Fitting a minibinder to a DUF1905 domain-containing protein

The surface this minibinder covers on its target, a DUF1905 domain-containing protein, is a patchwork of loops, strands and helices. One loop presents a lysine, a methionine and a tryptophan, the nearby strands add leucine and valine, and the helices carry a mix of charged, polar and hydrophobic side chains.

Target sequence: MNFEFDSEIKMLEGKMKWKVIYFPYSVQELFNTSGKIPVQISVDGHKFEHTLLPSKNGHYLVYNEFIRREVRKELGDQLHVVLTKCEEKREVTVPDNILQTLEDHQLLDQFLGQPDYIKREQLNHIELAKKDETKNNRILALMKKLKEK

Starting binder, 94 residues: SVEEMDLEEPFNILDAALKAKIDKGGDEAKEAKETLKQFDAQVEELTRSDVSDAIEVLAQLFSKVSAEDIEAGAKKEKASAKARKTVVDYFTKQ

Predicted complex (target, then binder):
């Protein structure tokens, strides 16, 4: 079931000061829960995997660097969002070049044996590099960390 | 539970706890200033991820403050008894 809405990029008021996109519907009424909800979203036509996070002001999506680099909008701008709740736990997808590199160095099993949130953090760190040289250096750093285990 | 927690609560409590340590002065203030600088940098880094790391980041930073400091921070933030208990129970246990 798809939920479609327009929303303004706002800022959390506390210490975090994250930019967020509020979900305008009640998650409790729609999904019978008050916790985090894994979702697939389209923001101005660009697709992402994401998570609705709970707060006292309703659930929200973090306007993160993956989204910002595609839509190039700022605080106060309007976004068009299409959102679908994921029915199953989201699997970690390893990009082919990273998968091959880890396999070639016999580190793939050590990588895959880590908790999913660690694997996602490591892959996101590599993916957000703007230059190929930086991306390669981050891959090398990951391999070094895996070898020290 | 932590899965349902508004993440603003522990971040705000930690910030207040560190600032209370800074107000004490001395060597504790110097250490707290270093931790606050790390905290600010890590909050910025979380905007480059799926924020699933926020709990781990908080756990590492909370390990640098005492339960007494956490209680002082929660009091200053006027955190609810539920939020205070959740933050203390989760982040001061090993």
């Amino acid at each position: 079931m798809n939920f479609e809405f327009d929303s303004e990029i706002k800022m959390l008021e506390g210490k975090m000061k994250w930019k967020v996109i509020y979900f305008p519907y009640s998650v409790q009424e729609l999904f019978n829960t008050s916790g985090k909800i894994p979702v697939q979203i389209s923001v101005d036509g660009h697709k992402f995997e994401h998570t609705l996070l709970p707060s006292k002001n309703g659930h929200y999506l973090v306007y993160n660097e993956f989204i910002r680099r595609e839509v190039r909008k700022e605080l106060g701008d309007q976004l068009h969002v299409v959102l679908t709740k994921c029915e199953e736990k989201r699997e970690v997808t390893v990009p082919d070049n990273i998968l091959q590199t880890l396999e070639d160095h016999q580190l793939l099993d050590q990588f895959l044996g880590q908790p999913d949130y660690i694997k996602r953090e490591q892959l996101n760190h590599i993916e957000l590099a703007k230059k190929d040289e930086t991306k390669n250096n981050r891959i090398l750093a990951l391999m070094k960390k895996l070898k020290e285990k | 539970s932590v899965e349902e927690m508004d993440l603003e609560e522990p971040f705000n409590i930690l910030d207040a706890a560190l600032k209370a340590k800074i107000d004490k002065g001395g060597d504790e203030a110097k250490e707290a200033k270093e931790t606050l600088k790390q905290f600010d940098a890590q909050v910025e880094e979380l905007t480059r991820s799926d924020v699933s790391d926020a709990i781990e980041v908080l756990a590492q930073l909370f390990s640098k403050v005492s339960a007494e400091d956490i209680e002082a921070g929660a009091k200053k933030e006027k955190a609810s008894a539920k939020a205070r208990k959740t933050v203390v129970d989760y982040f001061t246990k090993q």

At the outset, the binder's N-terminal loop lies against target K36, S55 and K56. Its first helix meets target K15 and M16, while its second helix and the following loop gather around target W18. All structures and effects here are computed, and none has been confirmed by experiment. Each variant is built on and compared with the best design so far, called the reference. Edits always refer to the binder, and target residues are marked as such.

The first variant is E4M/N12Q. Loop residue E4 grazes target S34, G35 and P54, and N12, in the first helix, hydrogen bonds to the backbone of target K15. The pair is predicted to be harmful and is dropped. The variant cannot be placed reliably on the target, so there are no contacts to show which edit is responsible.

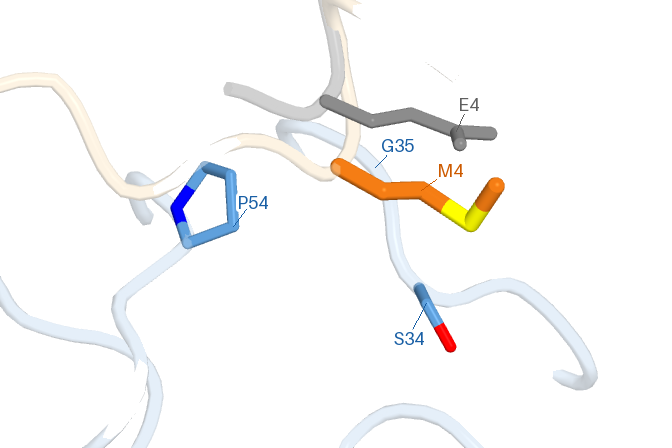
E4M beside target S34, G35 and P54, with the old side chain in gray, the new one in orange and target residues in blue. These views use one predicted model apiece and draw its polar contacts as dashes; only those that persist from model to model count as bonds in the text.

T47G removes a side chain from the second helix, where the threonine rests against target W18 and shares a backbone hydrogen bond with target E65. This edit is predicted to be very helpful, and it enters the reference. The glycine only brushes target W18, V62, Y63 and N64. The backbone bond to target E65 passes to binder R48, and binder S49 reaches target N124, although the first helix gives up some contact. The threonine probably takes up room that the end of the helix needs to settle against the target.

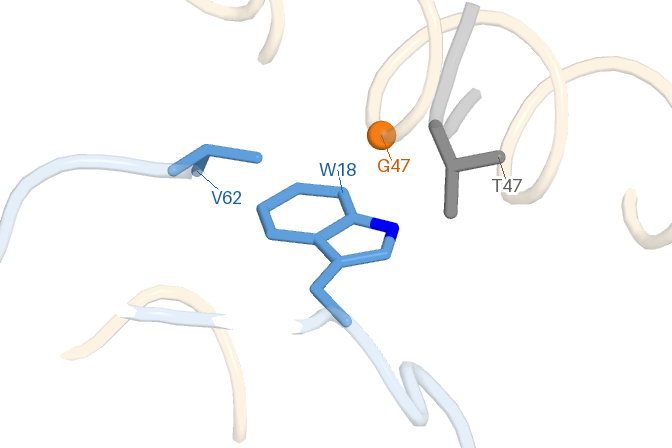
T47G with target W18 and V62.

G47W/S52D puts a tryptophan at that lightly touching glycine and an acid at loop residue S52, whose backbone hydrogen bonds to target K36. The prediction is that this is very harmful, so the reference stands. W47 leans on target W18 and E65, and D52 forms a hydrogen bond to target T51 and a salt bridge to target R90. However, binder R48 loses its backbone bond to target E65. The large ring may prop the helix away, though its effect cannot be separated from the aspartate's.

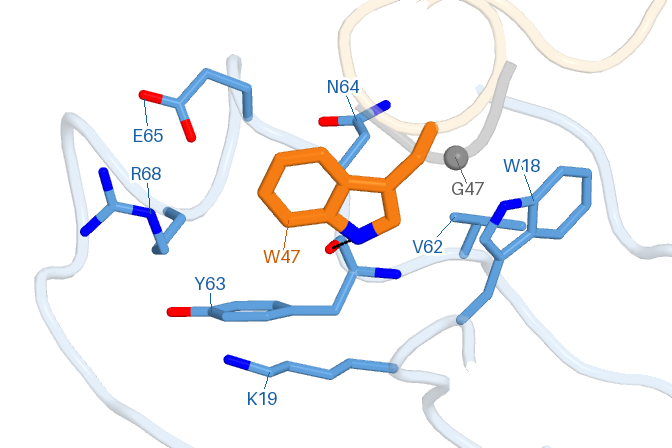
G47W among target W18, V62, N64 and E65.

D6I replaces a loop aspartate that sits against target S55 and hydrogen bonds to the backbone of target K56. It is predicted to be harmless, with no gain, and is not kept. Isoleucine gives up the hydrogen bond and lies across target P54 and S55, which suggests an even trade of polar contact for packing.

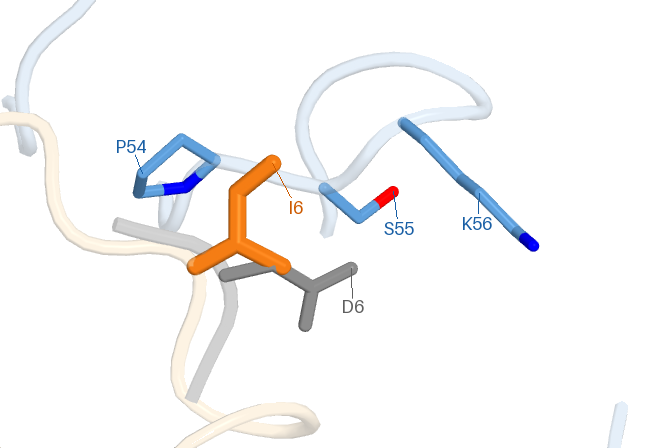
D6I next to target P54, S55 and K56.

In the same loop, E4D shortens a glutamate that now contacts target S34 and G35. The predicted effect is neutral, and E4 stays. The aspartate touches only target G35, so the longer reach seems to matter little.

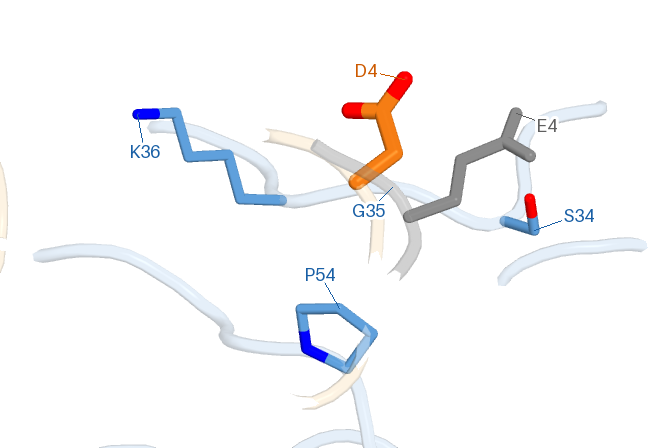
E4D near target S34, G35, K36 and P54.

G47R/S49Y changes the glycine beside target W18 together with loop residue S49, which touches target N124 and bonds through its backbone to target N64. The combination is predicted to be very harmful and is set aside. R47 lies on target W18, and Y49 keeps the backbone bond while spreading over target F66, N124 and L128. Meanwhile, binder V43 loses its backbone hydrogen bond to target W18. Added bulk at either position may disturb the seating of the second helix.

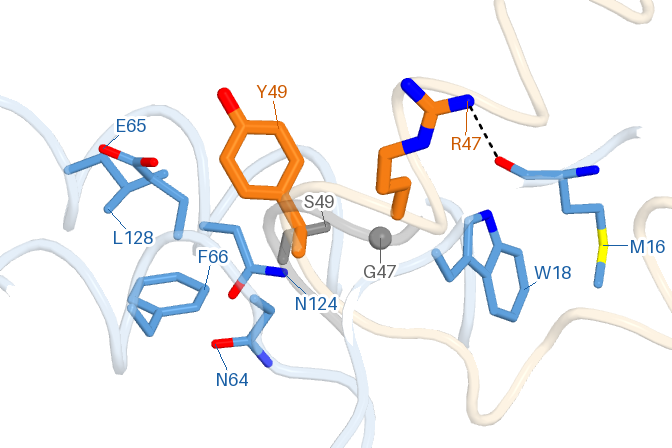
G47R/S49Y with target W18, N64, F66, N124 and L128.

V51G strips the side chain from a loop valine that nestles against target W18, L53 and V62. The edit is predicted to be helpful and joins T47G in the reference. Glycine hardly reaches those residues, but binder E45 now meets target E121, and binder N12 and V43 engage target K15. Binder L7 and V43 lose their packing against target W18. Although valine suits a hydrophobic patch chemically, removing it may let the binder as a whole sit more favorably.

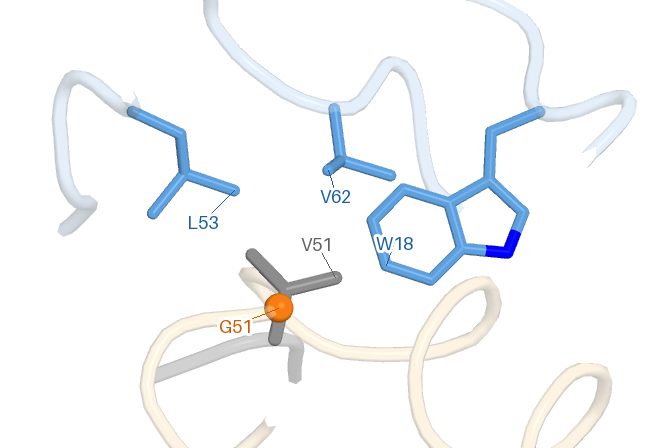
V51G facing target W18, L53 and V62.

R48K swaps one positive residue for another at the end of the second helix, where the arginine now only skims target N64, E65 and F66. This variant is predicted to be harmless but no better, so R48 remains. Lysine skims the same residues and target L128, and is presumably similar enough in charge and flexibility to substitute.

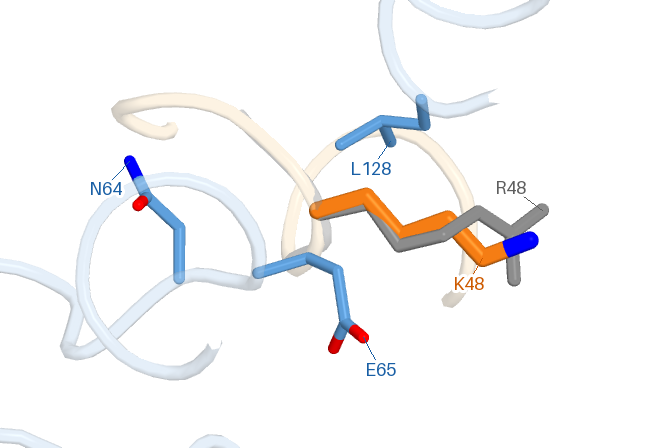
R48K beside target N64, E65 and L128.

E45D/E56P alters a second-helix glutamate that touches target E121 and a third-helix glutamate that touches target Y117. Together the edits are predicted to be neutral, and neither is retained. D45 sits close to the like charge of target E121, P56 still contacts target Y117, and binder R48 regains its backbone bond to target E65. Small gains and costs may cancel.

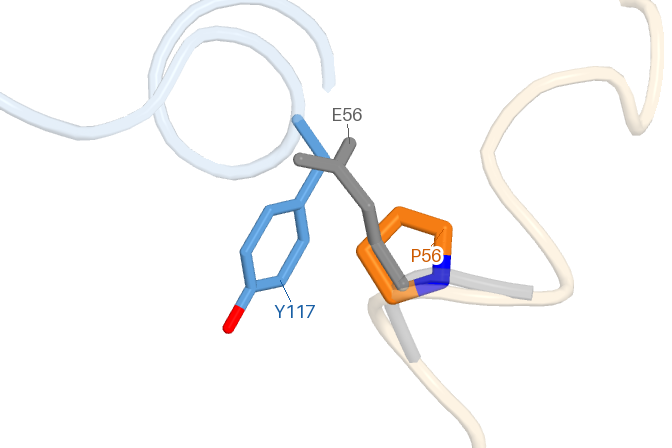
E56P against target Y117.

Next comes G51I/E56M, at the glycine that grazes target W18, L53 and V62 and the glutamate resting on target Y117. It is predicted to be very harmful, leaving the reference unchanged. Isoleucine presses into the hydrophobic patch, while methionine scarcely reaches target Y117. The contacts of binder V43 with target K15 and binder E45 with target E121, which arrived with V51G, disappear. That reversal points to bulk at position 51, although E56M may contribute.

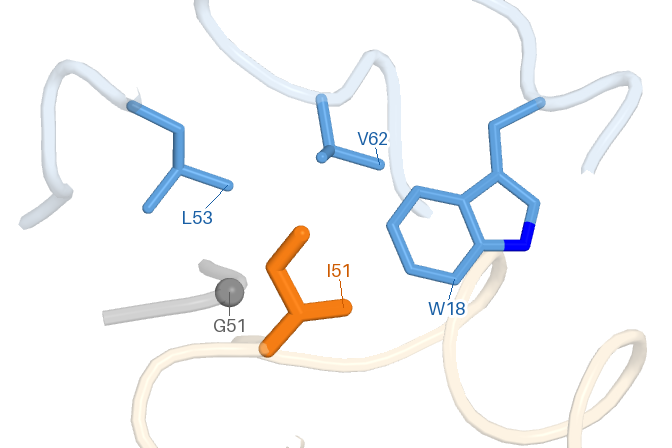
G51I with target W18, L53 and V62.

D40E lengthens a second-helix aspartate that forms a salt bridge with target K15. The change is predicted to be harmless, without benefit, and is not carried forward. E40 has no stable partner on the target, but binder E77 takes over the salt bridge. The flexible lysine can apparently be satisfied by either acid.

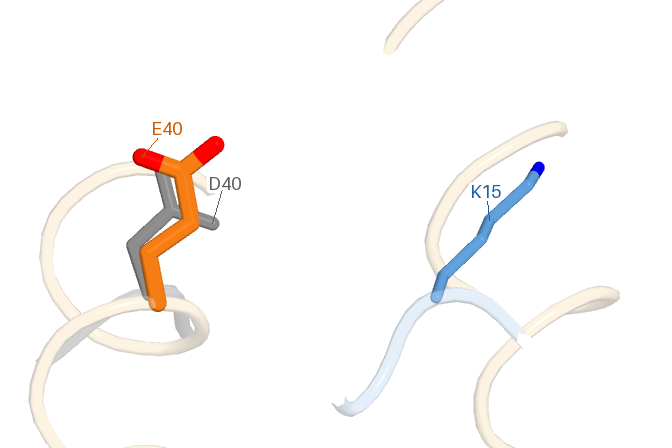
D40E and target K15.

E4D returns on the current reference, where the glutamate contacts only target S34. Again the prediction is neutral, and E4 is retained. The aspartate hydrogen bonds to target S34 and the backbone of target G35. Such bonds between loops may be worth little because water offers similar ones.

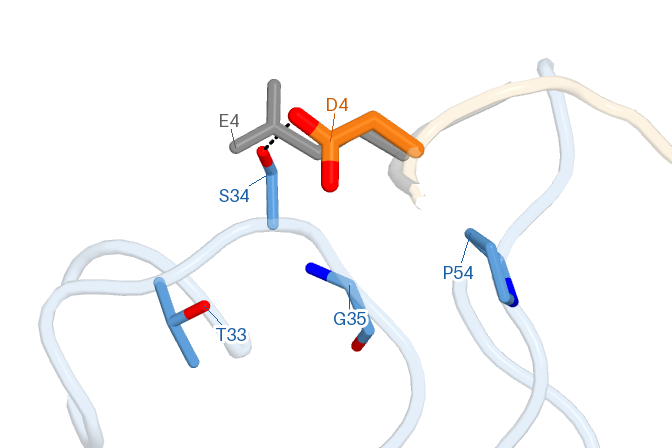
E4D alongside target T33, S34, G35 and P54.

E9D/F11Y edits the first helix, where E9 has no lasting target contact and F11 lies against target K15 and M16. This pair is predicted to be helpful, and both edits enter the reference. D9 just reaches target K56, and Y11 keeps the ring's existing partners. Elsewhere, binder D6 gains a salt bridge to target K56, binder L7 returns to target W18, and binder Q42 hydrogen bonds to target E121, while some other contacts with target K15 fade. The benefit may come from a small shift across the interface, and neither edit can be credited alone.

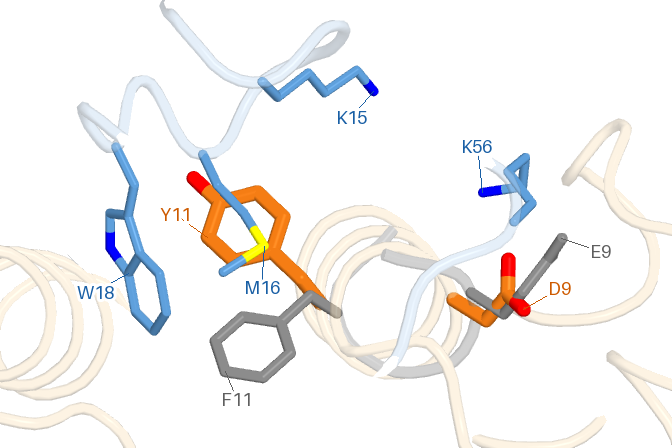
E9D/F11Y with target K15, M16, W18 and K56.

L7V trims a first-helix leucine that sits against target M16 and W18. The edit is predicted to be harmful, so leucine stays. Valine touches the same residues, and the contacts alone do not explain the loss. Its shorter, beta-branched side chain may fill the space less well or be less comfortable in a helix.

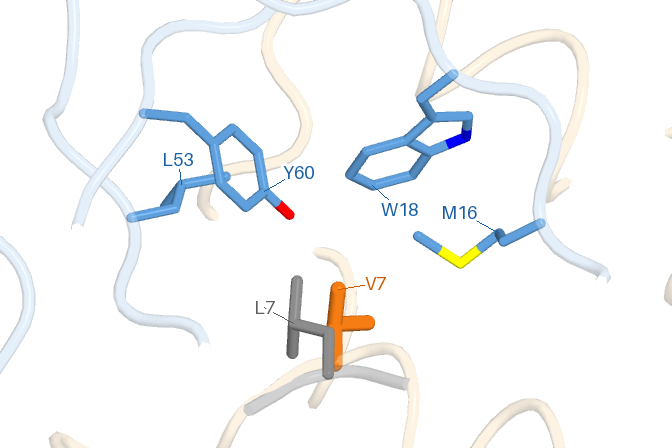
L7V near target M16, W18, L53 and Y60.

R48F puts an aromatic ring in place of the arginine, which in this reference contacts target L128 and shares a backbone hydrogen bond with target E65. The predicted effect is very harmful, and the variant is discarded. Phenylalanine still meets target L128, but the backbone bond is gone, as are the hydrogen bonds from binder Q42 and E45 to target E121 and H125, respectively. Since lysine is tolerated, this position seems to prefer a flexible, positive side chain to a rigid ring.

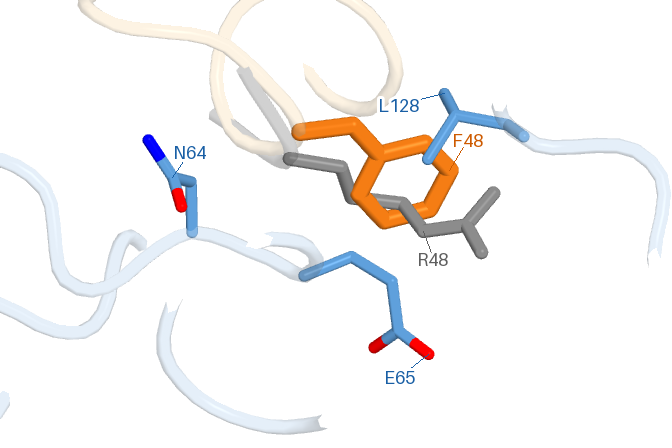
R48F beside target N64, E65 and L128.

G51Y places a tyrosine where glycine lightly touches target W18, L53 and V62. It is predicted to be very harmful, and glycine remains. The ring packs against all of them and against target H50, to which it also hydrogen bonds. With no second edit involved, this result supports the reading from valine and isoleucine: a side chain here makes local contacts, but probably at the expense of the overall fit.

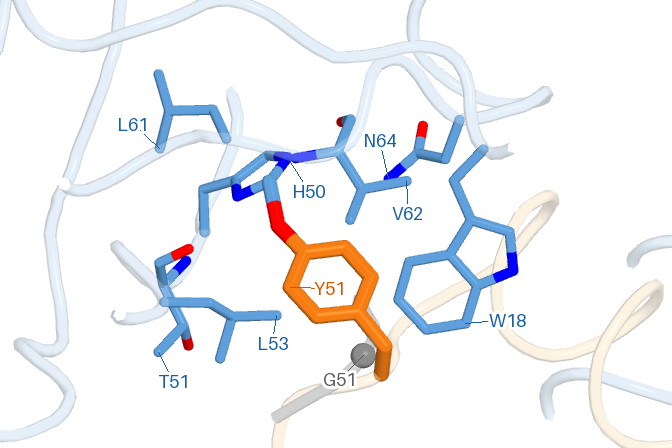
G51Y among target W18, H50, L53 and V62.

E8Q removes the charge from a first-helix glutamate that contacts target G14 and M16 and hydrogen bonds to the backbone of target K15. It is predicted to be harmless, with no advantage, and is not adopted. Glutamine stays on target M16 and bonds to the backbone of target E13 instead, suggesting that the charge is dispensable.

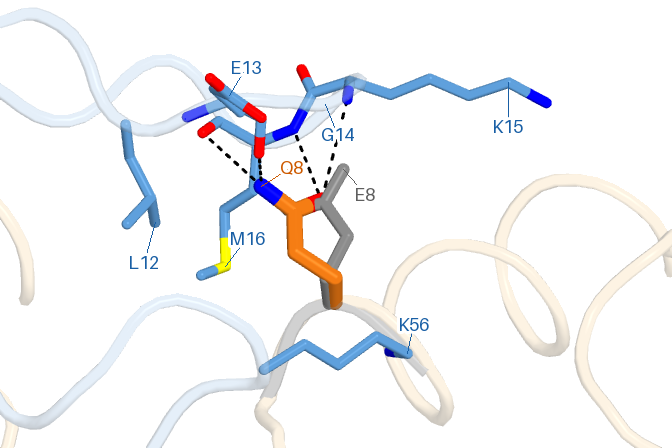
E8Q with target E13, G14, K15 and M16.

E56D shortens the third-helix glutamate that rests on target Y117. The prediction is neutral, so the reference holds. Aspartate keeps the contact, as proline does, which implies that this spot asks little of the side chain.

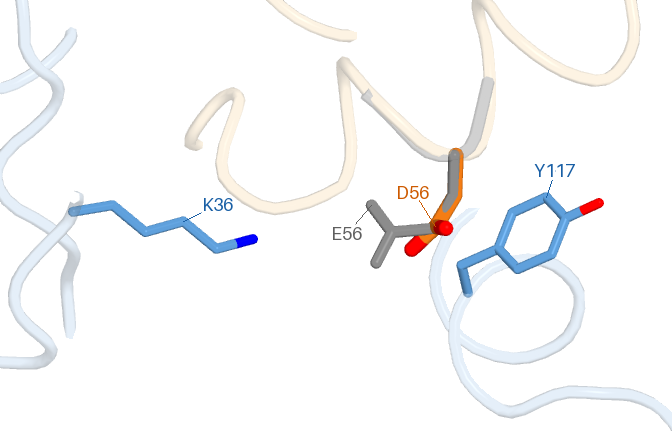
E56D near target K36 and Y117.

The best design overall is E9D/F11Y/T47G/V51G. Taken together, these edits are predicted to be very helpful relative to the start, and the interface is modelled with confidence.

Final binder: SVEEMDLEDPYNILDAALKAKIDKGGDEAKEAKETLKQFDAQVEELGRSDGSDAIEVLAQLFSKVSAEDIEAGAKKEKASAKARKTVVDYFTKQ

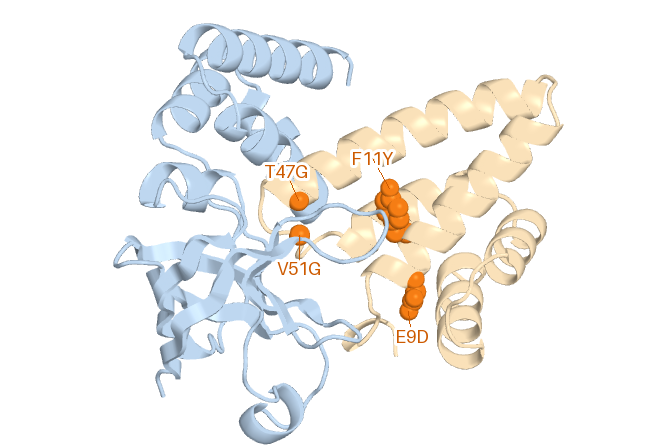
The final complex, with the target in pale blue, the binder in pale orange and the side chains that differ from the start as orange spheres.

The predictions favor a binder that covers target K15, M16 and W18 with hydrophobic and aromatic side chains, here binder L7, Y11, V43 and L46. Leucine is preferred to valine at position 7, and tyrosine at 11 is supported only in combination with aspartate at 9. Polar contacts surround this center: binder D6 pairs with target K56, binder D53 with target R120, and binder Q42 and E45 with target E121 and H125. The binder's backbone also carries part of the interface, with positions 43, 48 and 49 hydrogen bonding to target W18, E65 and N64, respectively.

Where the second helix turns into the following loop, the predictions favor leaving room, with glycine at binder positions 47 and 51 and a flexible, positive residue at 48. Positions 4, 6, 8, 40 and 56 each tolerate a substitution but show no gain from it. The changes to avoid are a ring at 48, a bulky side chain at 51 and probably one at 47, even when they appear to add contacts with the target.